Interviewer: The target is a bacterial gliding motility-associated C-terminal domain-containing protein.

Target sequence: MKVYKGPDIFVPNAFTPNNDGRNDVLKAIPVGIKVFKYFVIYNRYGEKIFHSTNPSQGWNGNLNGRLQPNGVFVWYAEGEDVNGKLITRKGTVLLLQ

Starting antibody Fv, numbered sequentially along each chain: VH: DVQLQESGPSLVKPSQTLSLTCSVTGDSVDVGFWSWIRKFPGNRLEYMGYVFSSIDIYYNPSLKSRISITRDTSKNQYYLDLNSVTTEDTATYYCANQGLAYWGQGTLVTVSA VL: DIVLTQSPATLSVTPGNSVSLSCRASQSISDDLHWYQQKSHESPRLLIKAASSLLSGIPSRFSGSGSGTDFTLSINSVETEDFGMYFCQQAKEKPYTFGGGTKLEIK

This is the structural model for those sequences.
């Protein structure tokens, strides 16, 4: 059961991109967002490793065909609600293999 | 290819605000760590801070009460304001991005009466 | 703040010889150490990230090593274009800090 608490963007705090069919892709989950602007992921060195403007796309743990090391990555996501209000979120995600 | 270019005054009087613009092409300032760094006479480099979206802004504690870093996504620019400058703020100022892999050409700002 | 101490301050070398530049951190920074080259009247240029990862387009005569507190930038067979300043920088903890630099000059 979902209780609507206003517009938001959710991102899981961990995922396991090991092709077992579970938690293999990390996605932003927009709620009450009319215009999804971006979901981006950076490594600890500030290098952008994933960028999407489509909430149906997620990160599979790769950069240029190379699976990234286990560890903590930083994500940002942004969108606009129906009134044009900017909704911005950030957090961390643990990549586990 | 990302390009960054600083612009602004080369001379600022003590107690005034130093204001610089970084113009960006090849990437959007809407996303990313848009940073300012300065190099003092004598080759000392100082990381000043960054802006990433409306919610993640960082200022070096040595500058926290004086520094502001902002952006204008419609112009694809971001800005440095440094208040209450002294002669010790004389330096070459650089804008930079993406783990400091892309740097502007730098602009020398002299603070003197 | 994490202090990065670079040595030597100046290193004179004849082209064709190899050199090593040292960067020492005041506390462990794991591998979060980056090397920059800055030639006269130019902006800094990132050479190596994460202690040892050479950026695309940087000649293979450059290499980096180390972790924790002791880091080395090596240049095998120095060329005339390599003369200039070299800085290390840590991004393990804010505020991010730079070393004082090593000047590589022709002997």
């Amino acid at each position: 059961m979902k209780v609507y608490k206003g517009p938001d963007i959710f991102v899981p705090n961990a995922f396991t991109p090991n092709n077992d069919g579970r938690n293999d892709v990390l996605k932003a989950i927009p709620v009450g967002i009319k215009v999804f602007k971006y979901f981006v992921i950076y490594n600890r060195y500030g290098e952008k490793i994933f960028h999407s403007t489509n909430p149906s796309q997620g990160w599979n743990g790769n950069l240029n065909g190379r699976l990234q090391p286990n560890g903590v990555f930083v994500w940002y996501a942004e969108g606009e609600d129906v009134n044009g209000k900017l909704i911005t979120r950030k957090g961390t995600v643990l990549l586990l293999q | 290819d990302v390009q960054l270019q600083e612009s602004g005054p080369s001379l600022v009087k003590p107690s005034q605000t130093l204001s610089l613009t970084c113009s960006v092409t090849g990437d959007s300032v809407d996303v990313g760590f848009w940073s300012w760094i300065r190099k003092f006479p004598g080759n000392r480099l100082e990381y000043m801070g960054y802006v990433f979206s409306s919610i993640d802004i960082y200022y070096n504690p040595s500058l926290k009460s004086r520094i502001s870093i902002t952006r204008d996504t419609s112009k694809n620019q971001y800005y440095l304001d440094l208040n209450s400058v002294t002669t010790e703020d004389t330096a070459t100022y650089y804008c930079a991005n993406q783990g400091l892999a892309y740097w502007g050409q730098g602009t020398l700002v002299t603070v003197s009466a | 703040d994490i202090v990065l101490t670079q040595s030597p301050a100046t290193l004179s070398v004849t082209p064709g010889n190899s050199v090593s530049l040292s960067c020492r951190a005041s506390q462990s920074i794991s591998d979060d150490l980056h090397w920059y080259q800055q030639k006269s009247h130019e902006s800094p240029r990132l050479l190596i990230k994460a202690a040892s990862s050479l950026l695309s387009g940087i000649p293979s005569r450059f290499s980096g090593s180390g972790s924790g507190t002791d880091f080395t930038l090596s240049i095998n067979s120095v060329e005339t274009e390599d003369f200039g300043m070299y800085f290390c920088q840590q991004a393990k903890e804010k505020p991010y800090t730079f070393g004082g630099g090593t000047k590589l000059e022709i002997k």

Designer: Every structure and binding change here comes from computational prediction, with nothing measured at the bench.

Interviewer: The first round pairs heavy F52L with heavy I55V. What do the old residues touch, and what happens?

Designer: Heavy F52 rests against target Y42 and Y76, and heavy I55 against target T88, R89 and K90. The predicted loss is large, and the variant has no reliable placement. Both swaps shrink a hydrophobic side chain, which may leave too little packing. The starting design remains the parent sequence.

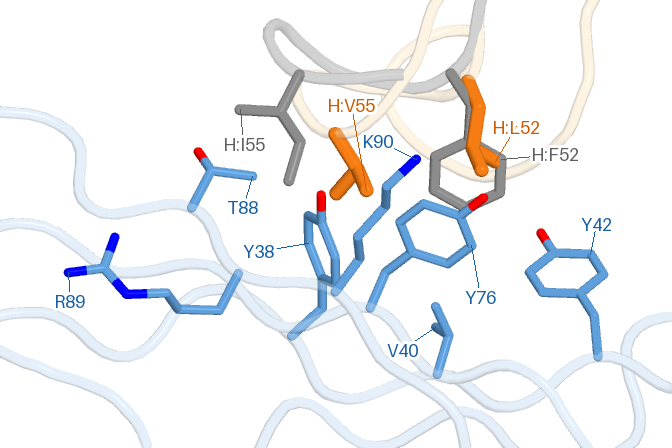
Heavy F52L and I55V, laid onto the parent's pose near target Y42, Y76 and T88 to K90, with old side chains gray, new ones orange and target residues blue. Dashes in these pictures mark polar contacts in a single prediction; the description keeps to bonds found in a majority of the models.

Interviewer: What about heavy S53E with light D31M?

Designer: Heavy S53 grazes target Y38 and T88, while light D31 forms a salt bridge with target R44 and a hydrogen bond with Y45. The prediction hardly moves, so neither swap is kept. Heavy E53 sits near the like charge of target E78, and light M31 only brushes Y45. However, light D32 takes over the bonds to R44 and Y45, and heavy Q98 bonds to the target's K48 backbone, which may compensate.

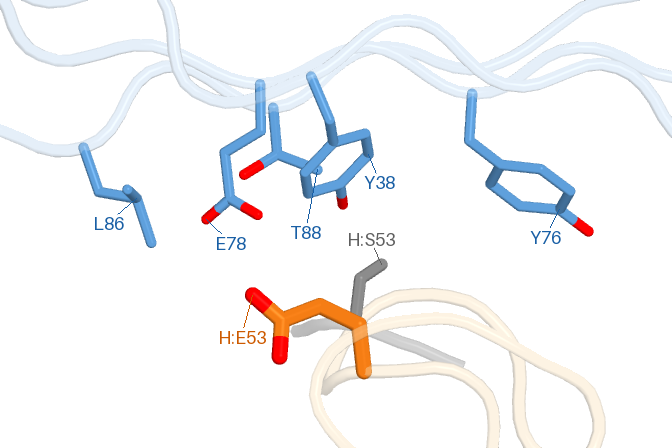
Heavy S53E beside target Y38, Y76, E78 and T88.

Interviewer: Heavy F33 packs against target Y42, G46 and Y76. How does F33Y fare?

Designer: It brings a predicted gain and joins the parent sequence. The ring keeps its packing, and the added hydroxyl hydrogen-bonds to target Y76. The benefit probably comes from adding a polar link without giving up any aromatic surface.

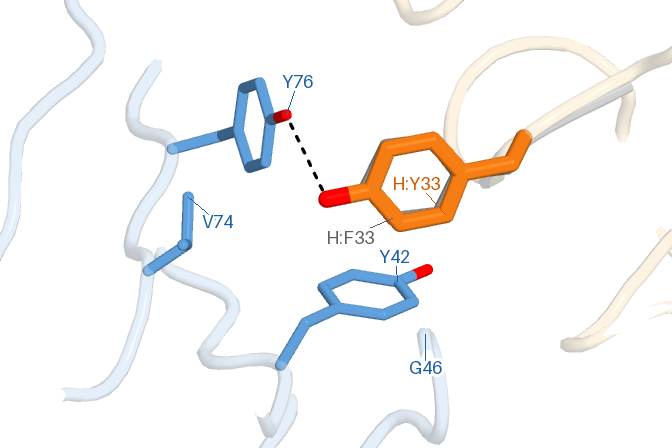
Heavy F33Y with target Y42, G46, V74 and Y76.

Interviewer: Next come heavy F52W and heavy G99L.

Designer: Heavy F52 lies against target Y42 and Y76, and heavy G99 lightly touches target Y45 and G46. Together the swaps give a large predicted loss, with no trustworthy pose. Both add bulk, so crowding is plausible, but I cannot say at which position.

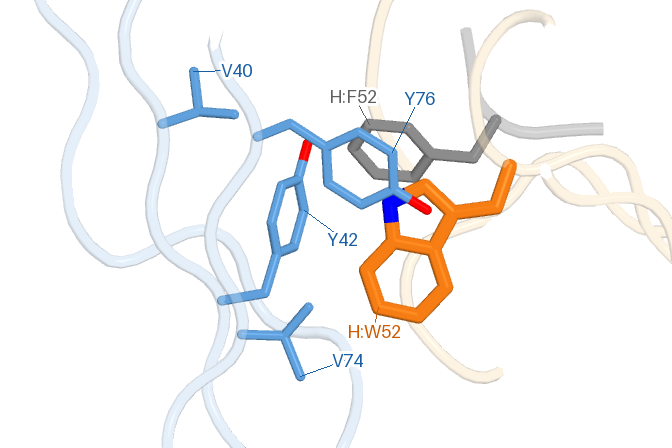
Heavy F52W among target V40, Y42, V74 and Y76.

Interviewer: And heavy D30E with heavy V31T?

Designer: In the current parent sequence, heavy D30 only skims target Y38, and heavy V31 packs against target Y38 and V40. This pair is a predicted gain, and both carry forward. Heavy E30 forms a salt bridge with target K37 and leans on Y38, although it also approaches the negative E78. Heavy T31, branched like valine, preserves the packing. Glutamate's longer reach is a likely explanation, but the swaps are not tested apart.

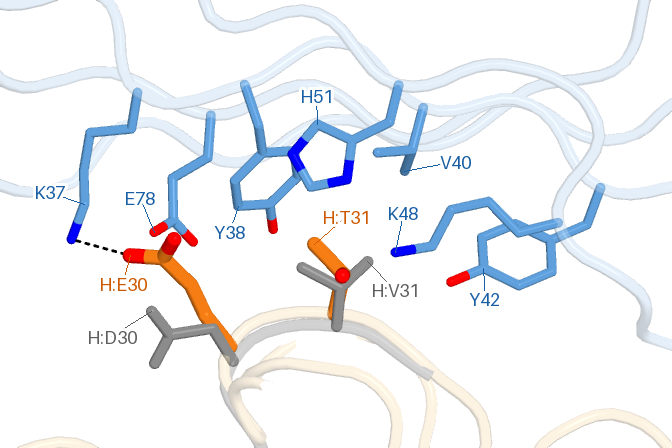
Heavy D30E and V31T near target K37, Y38, V40 and E78.

Interviewer: What follows from heavy G32T plus heavy Y33S?

Designer: Heavy G32 hydrogen-bonds through its backbone to target Y42. Heavy Y33 packs on target Y42, G46 and Y76, and bonds to Y76. The result is a large predicted loss, and the complex cannot be modelled with confidence. Serine gives up the ring's packing, and threonine may distort a backbone shape that glycine allows.

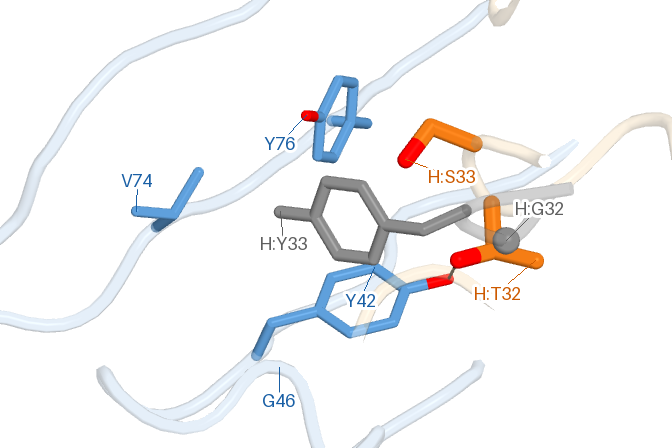
Heavy G32T and Y33S facing target Y42, G46, V74 and Y76.

Interviewer: Heavy Q98 makes faint contact with target G46 and K48. Does Q98N change anything?

Designer: Predicted binding is essentially level, and glutamine stays. The shorter amide brushes the same residues, along with target E47. Neither side chain engages firmly in this setting, so there seems little to win or lose.

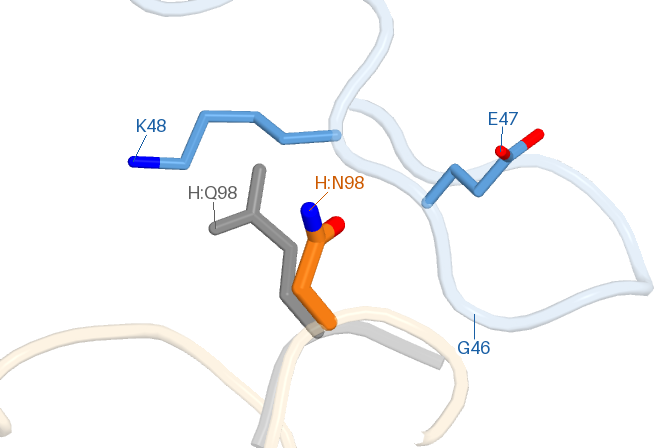
Heavy Q98N alongside target G46, E47 and K48.

Interviewer: Take heavy D27T together with heavy Y33L.

Designer: Heavy D27 just reaches target K48, while heavy Y33 sits against target Y42, G46 and Y76, hydrogen-bonded to Y76. A large predicted loss follows, without a dependable pose. Leucine is hydrophobic but lacks both the flat ring and the hydroxyl. I suspect that swap more, since D27 touches so little, though the pairing leaves it unproven.

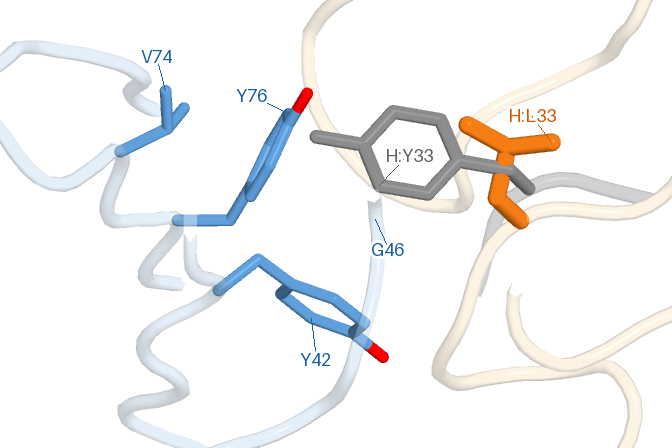
Heavy Y33L, overlaid on the parent's pose, with target Y42, G46, V74 and Y76.

Interviewer: On the light chain, what do D31I and Y96W do?

Designer: Light D31 has its salt bridge to target R44 and hydrogen bond to Y45, and light Y96 has no consistent target contact. The pair yields a predicted gain and enters the parent sequence. Light I31 merely grazes Y45, but light W96 now packs against it. Heavy Q98 also settles against target E47 and bonds to the K48 backbone, and heavy G99 makes a backbone-to-backbone hydrogen bond with target G46. The larger ring may help seat this whole target loop, though neither swap is isolated.

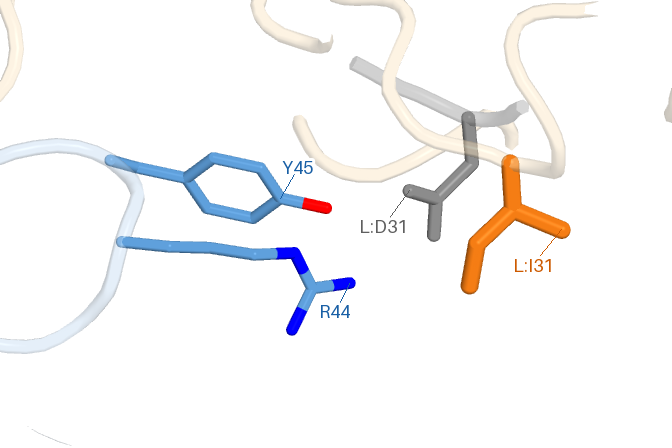
Light D31I next to target R44 and Y45.

Interviewer: Heavy I55 packs along target T88, R89 and K90. What does I55M give?

Designer: A predicted loss, so isoleucine stays. Methionine keeps contact with T88 but lets go of R89 and K90. A compact, branched side chain apparently fits this strand better than a long, flexible one.

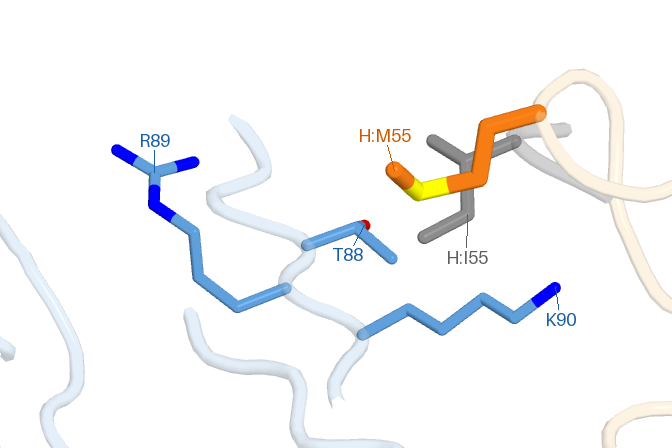
Heavy I55M against target T88, R89 and K90.

Interviewer: Heavy Q98N returns, now that Q98 packs on target E47 and bonds to the K48 backbone. What happens in this setting?

Designer: Again there is no appreciable predicted change, and the parent sequence stands. Asparagine keeps the hydrogen bond but drops the E47 packing, which suggests that this packing contributes little.

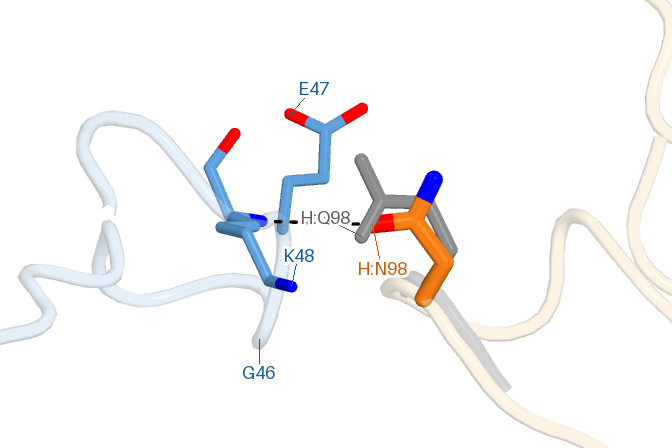
Heavy Q98N near the target loop of G46, E47 and K48.

Interviewer: How about heavy F52I with light D32E?

Designer: Heavy F52 packs on target Y42 and Y76. Light D32 now holds the salt bridge to target R44, and both bonds to and packs against Y45. The swaps cause a large predicted loss and leave the pose uncertain. Isoleucine removes an aromatic face, while glutamate keeps the charge but may overshoot its partners. Either could be responsible.

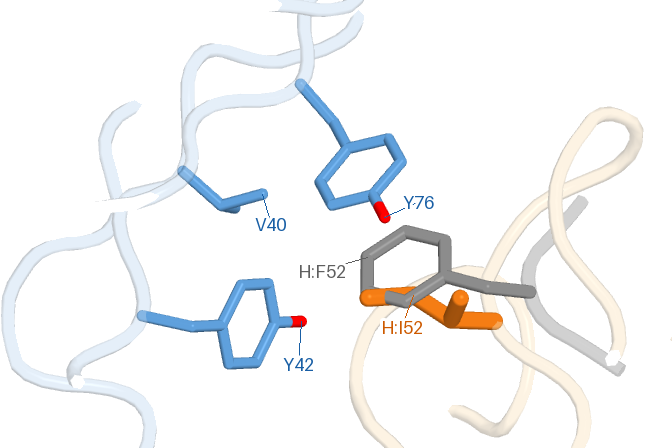
Heavy F52I with target V40, Y42 and Y76.

Interviewer: Another round combines heavy F52L and heavy G99N.

Designer: Heavy F52 sits on target Y42 and Y76, and heavy G99 has its backbone bond to target G46. Here the predicted loss is large. Heavy L52 still touches both tyrosines. Heavy N99 packs on target Y45, G46 and E47 and bonds to E47, but the G46 backbone bond is gone. Heavy Y33 loses its packing and hydrogen bond with target Y76, which heavy S53 now touches, and heavy Q98 slips off E47. The new contacts seem to come at the cost of better ones.

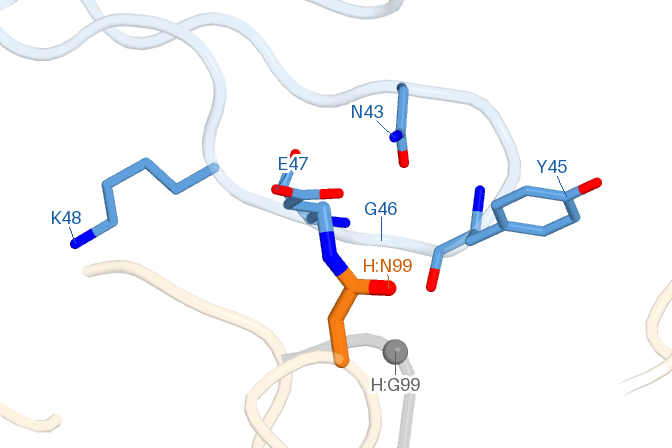
Heavy G99N beside target N43, Y45, G46, E47 and K48.

Interviewer: What comes of heavy D27R and heavy I55Q?

Designer: Heavy D27 now forms a salt bridge with target K48, and heavy I55 lies along target T88, R89 and K90. They produce a large predicted loss, with no convincing docked arrangement. Arginine would put a positive charge near the lysine, and glutamine replaces branched hydrophobic packing with a flexible polar group. Both could hurt.

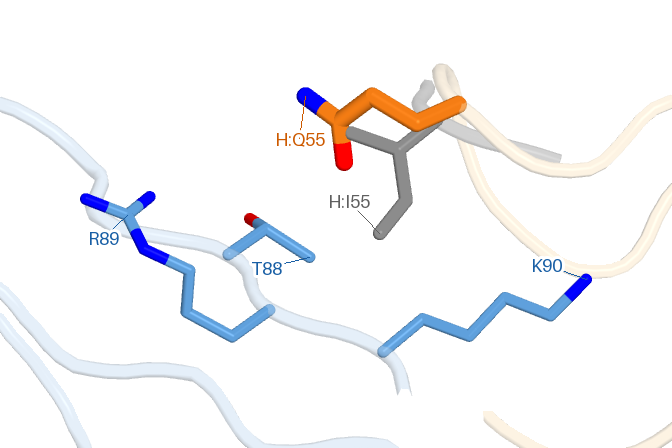
Heavy I55Q, superimposed on the parent's pose, by target T88, R89 and K90.

Interviewer: Light I31 has only slight contact with target Y45. What about I31S?

Designer: The prediction is about even, so isoleucine remains. Serine grazes Y45 too. That tolerance suggests the earlier gain owes more to light W96, or to removing the aspartate, than to isoleucine itself.

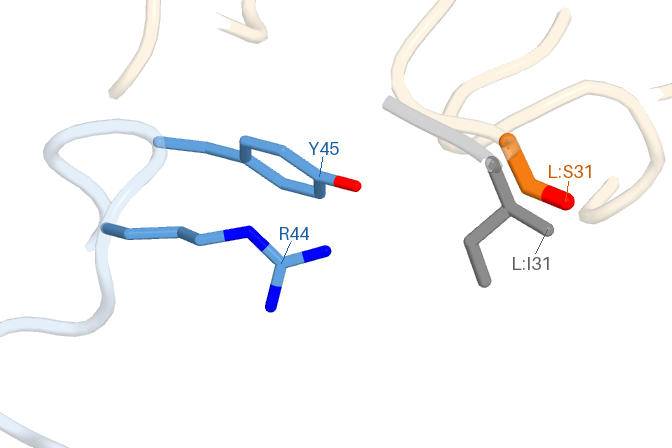
Light I31S near target R44 and Y45.

Interviewer: Light A50 packs against target Y45. How does A50L turn out?

Designer: It is a predicted loss and is set aside. Leucine still touches Y45, but heavy Q98 loses its contacts with target E47 and the K48 backbone, and heavy G99 loses its bond to G46. The extra bulk probably nudges the target loop away from the heavy chain.

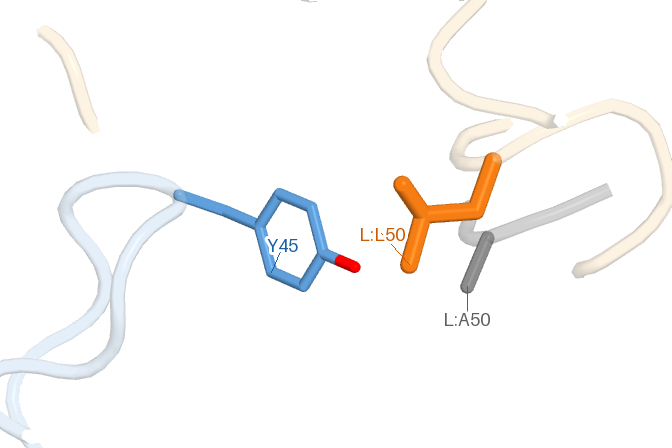
Light A50L against target Y45.

Interviewer: Which design comes out best overall?

Designer: The one carrying heavy D30E, V31T and F33Y with light D31I and Y96W. It shows a large predicted gain over the start, and its interface is modelled with confidence.

Final sequence: VH: DVQLQESGPSLVKPSQTLSLTCSVTGDSVETGYWSWIRKFPGNRLEYMGYVFSSIDIYYNPSLKSRISITRDTSKNQYYLDLNSVTTEDTATYYCANQGLAYWGQGTLVTVSA VL: DIVLTQSPATLSVTPGNSVSLSCRASQSISIDLHWYQQKSHESPRLLIKAASSLLSGIPSRFSGSGSGTDFTLSINSVETEDFGMYFCQQAKEKPWTFGGGTKLEIK

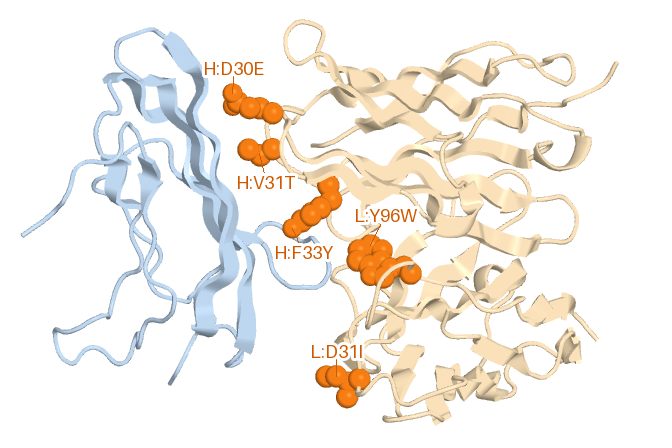
The whole final complex, with the target pale blue, the binder pale orange and side chains that differ from the start as orange spheres.

Interviewer: What does this target want from a binder?

Designer: The predictions favor aromatic rings against target Y42 and Y76: tyrosine at heavy 33, for its added hydrogen bond, and phenylalanine at heavy 52. Every variant replacing heavy F52 fares far worse, though always with a second swap present. Branched side chains suit the strands, with heavy I55 along target T88 to K90 and heavy T31 on Y38 and V40.

Target Y45 is best surrounded by light W96, H34, A91 and a small A50. Glycines at heavy 32 and 99 offer backbone bonds to target Y42 and G46. Around these, the favored design matches charges: heavy D27, E30 and D56 meet target K48, K37 and K90, light D32 meets target R44, and light K49 meets target E47. The heavy D56 and light K49 pairings are never tested by a swap.

Light 31 is tolerant, and heavy 98 accepts either amide. The predictions argue against stripping the central rings, putting methionine at heavy 55, or adding bulk at light 50 and probably at the two glycines.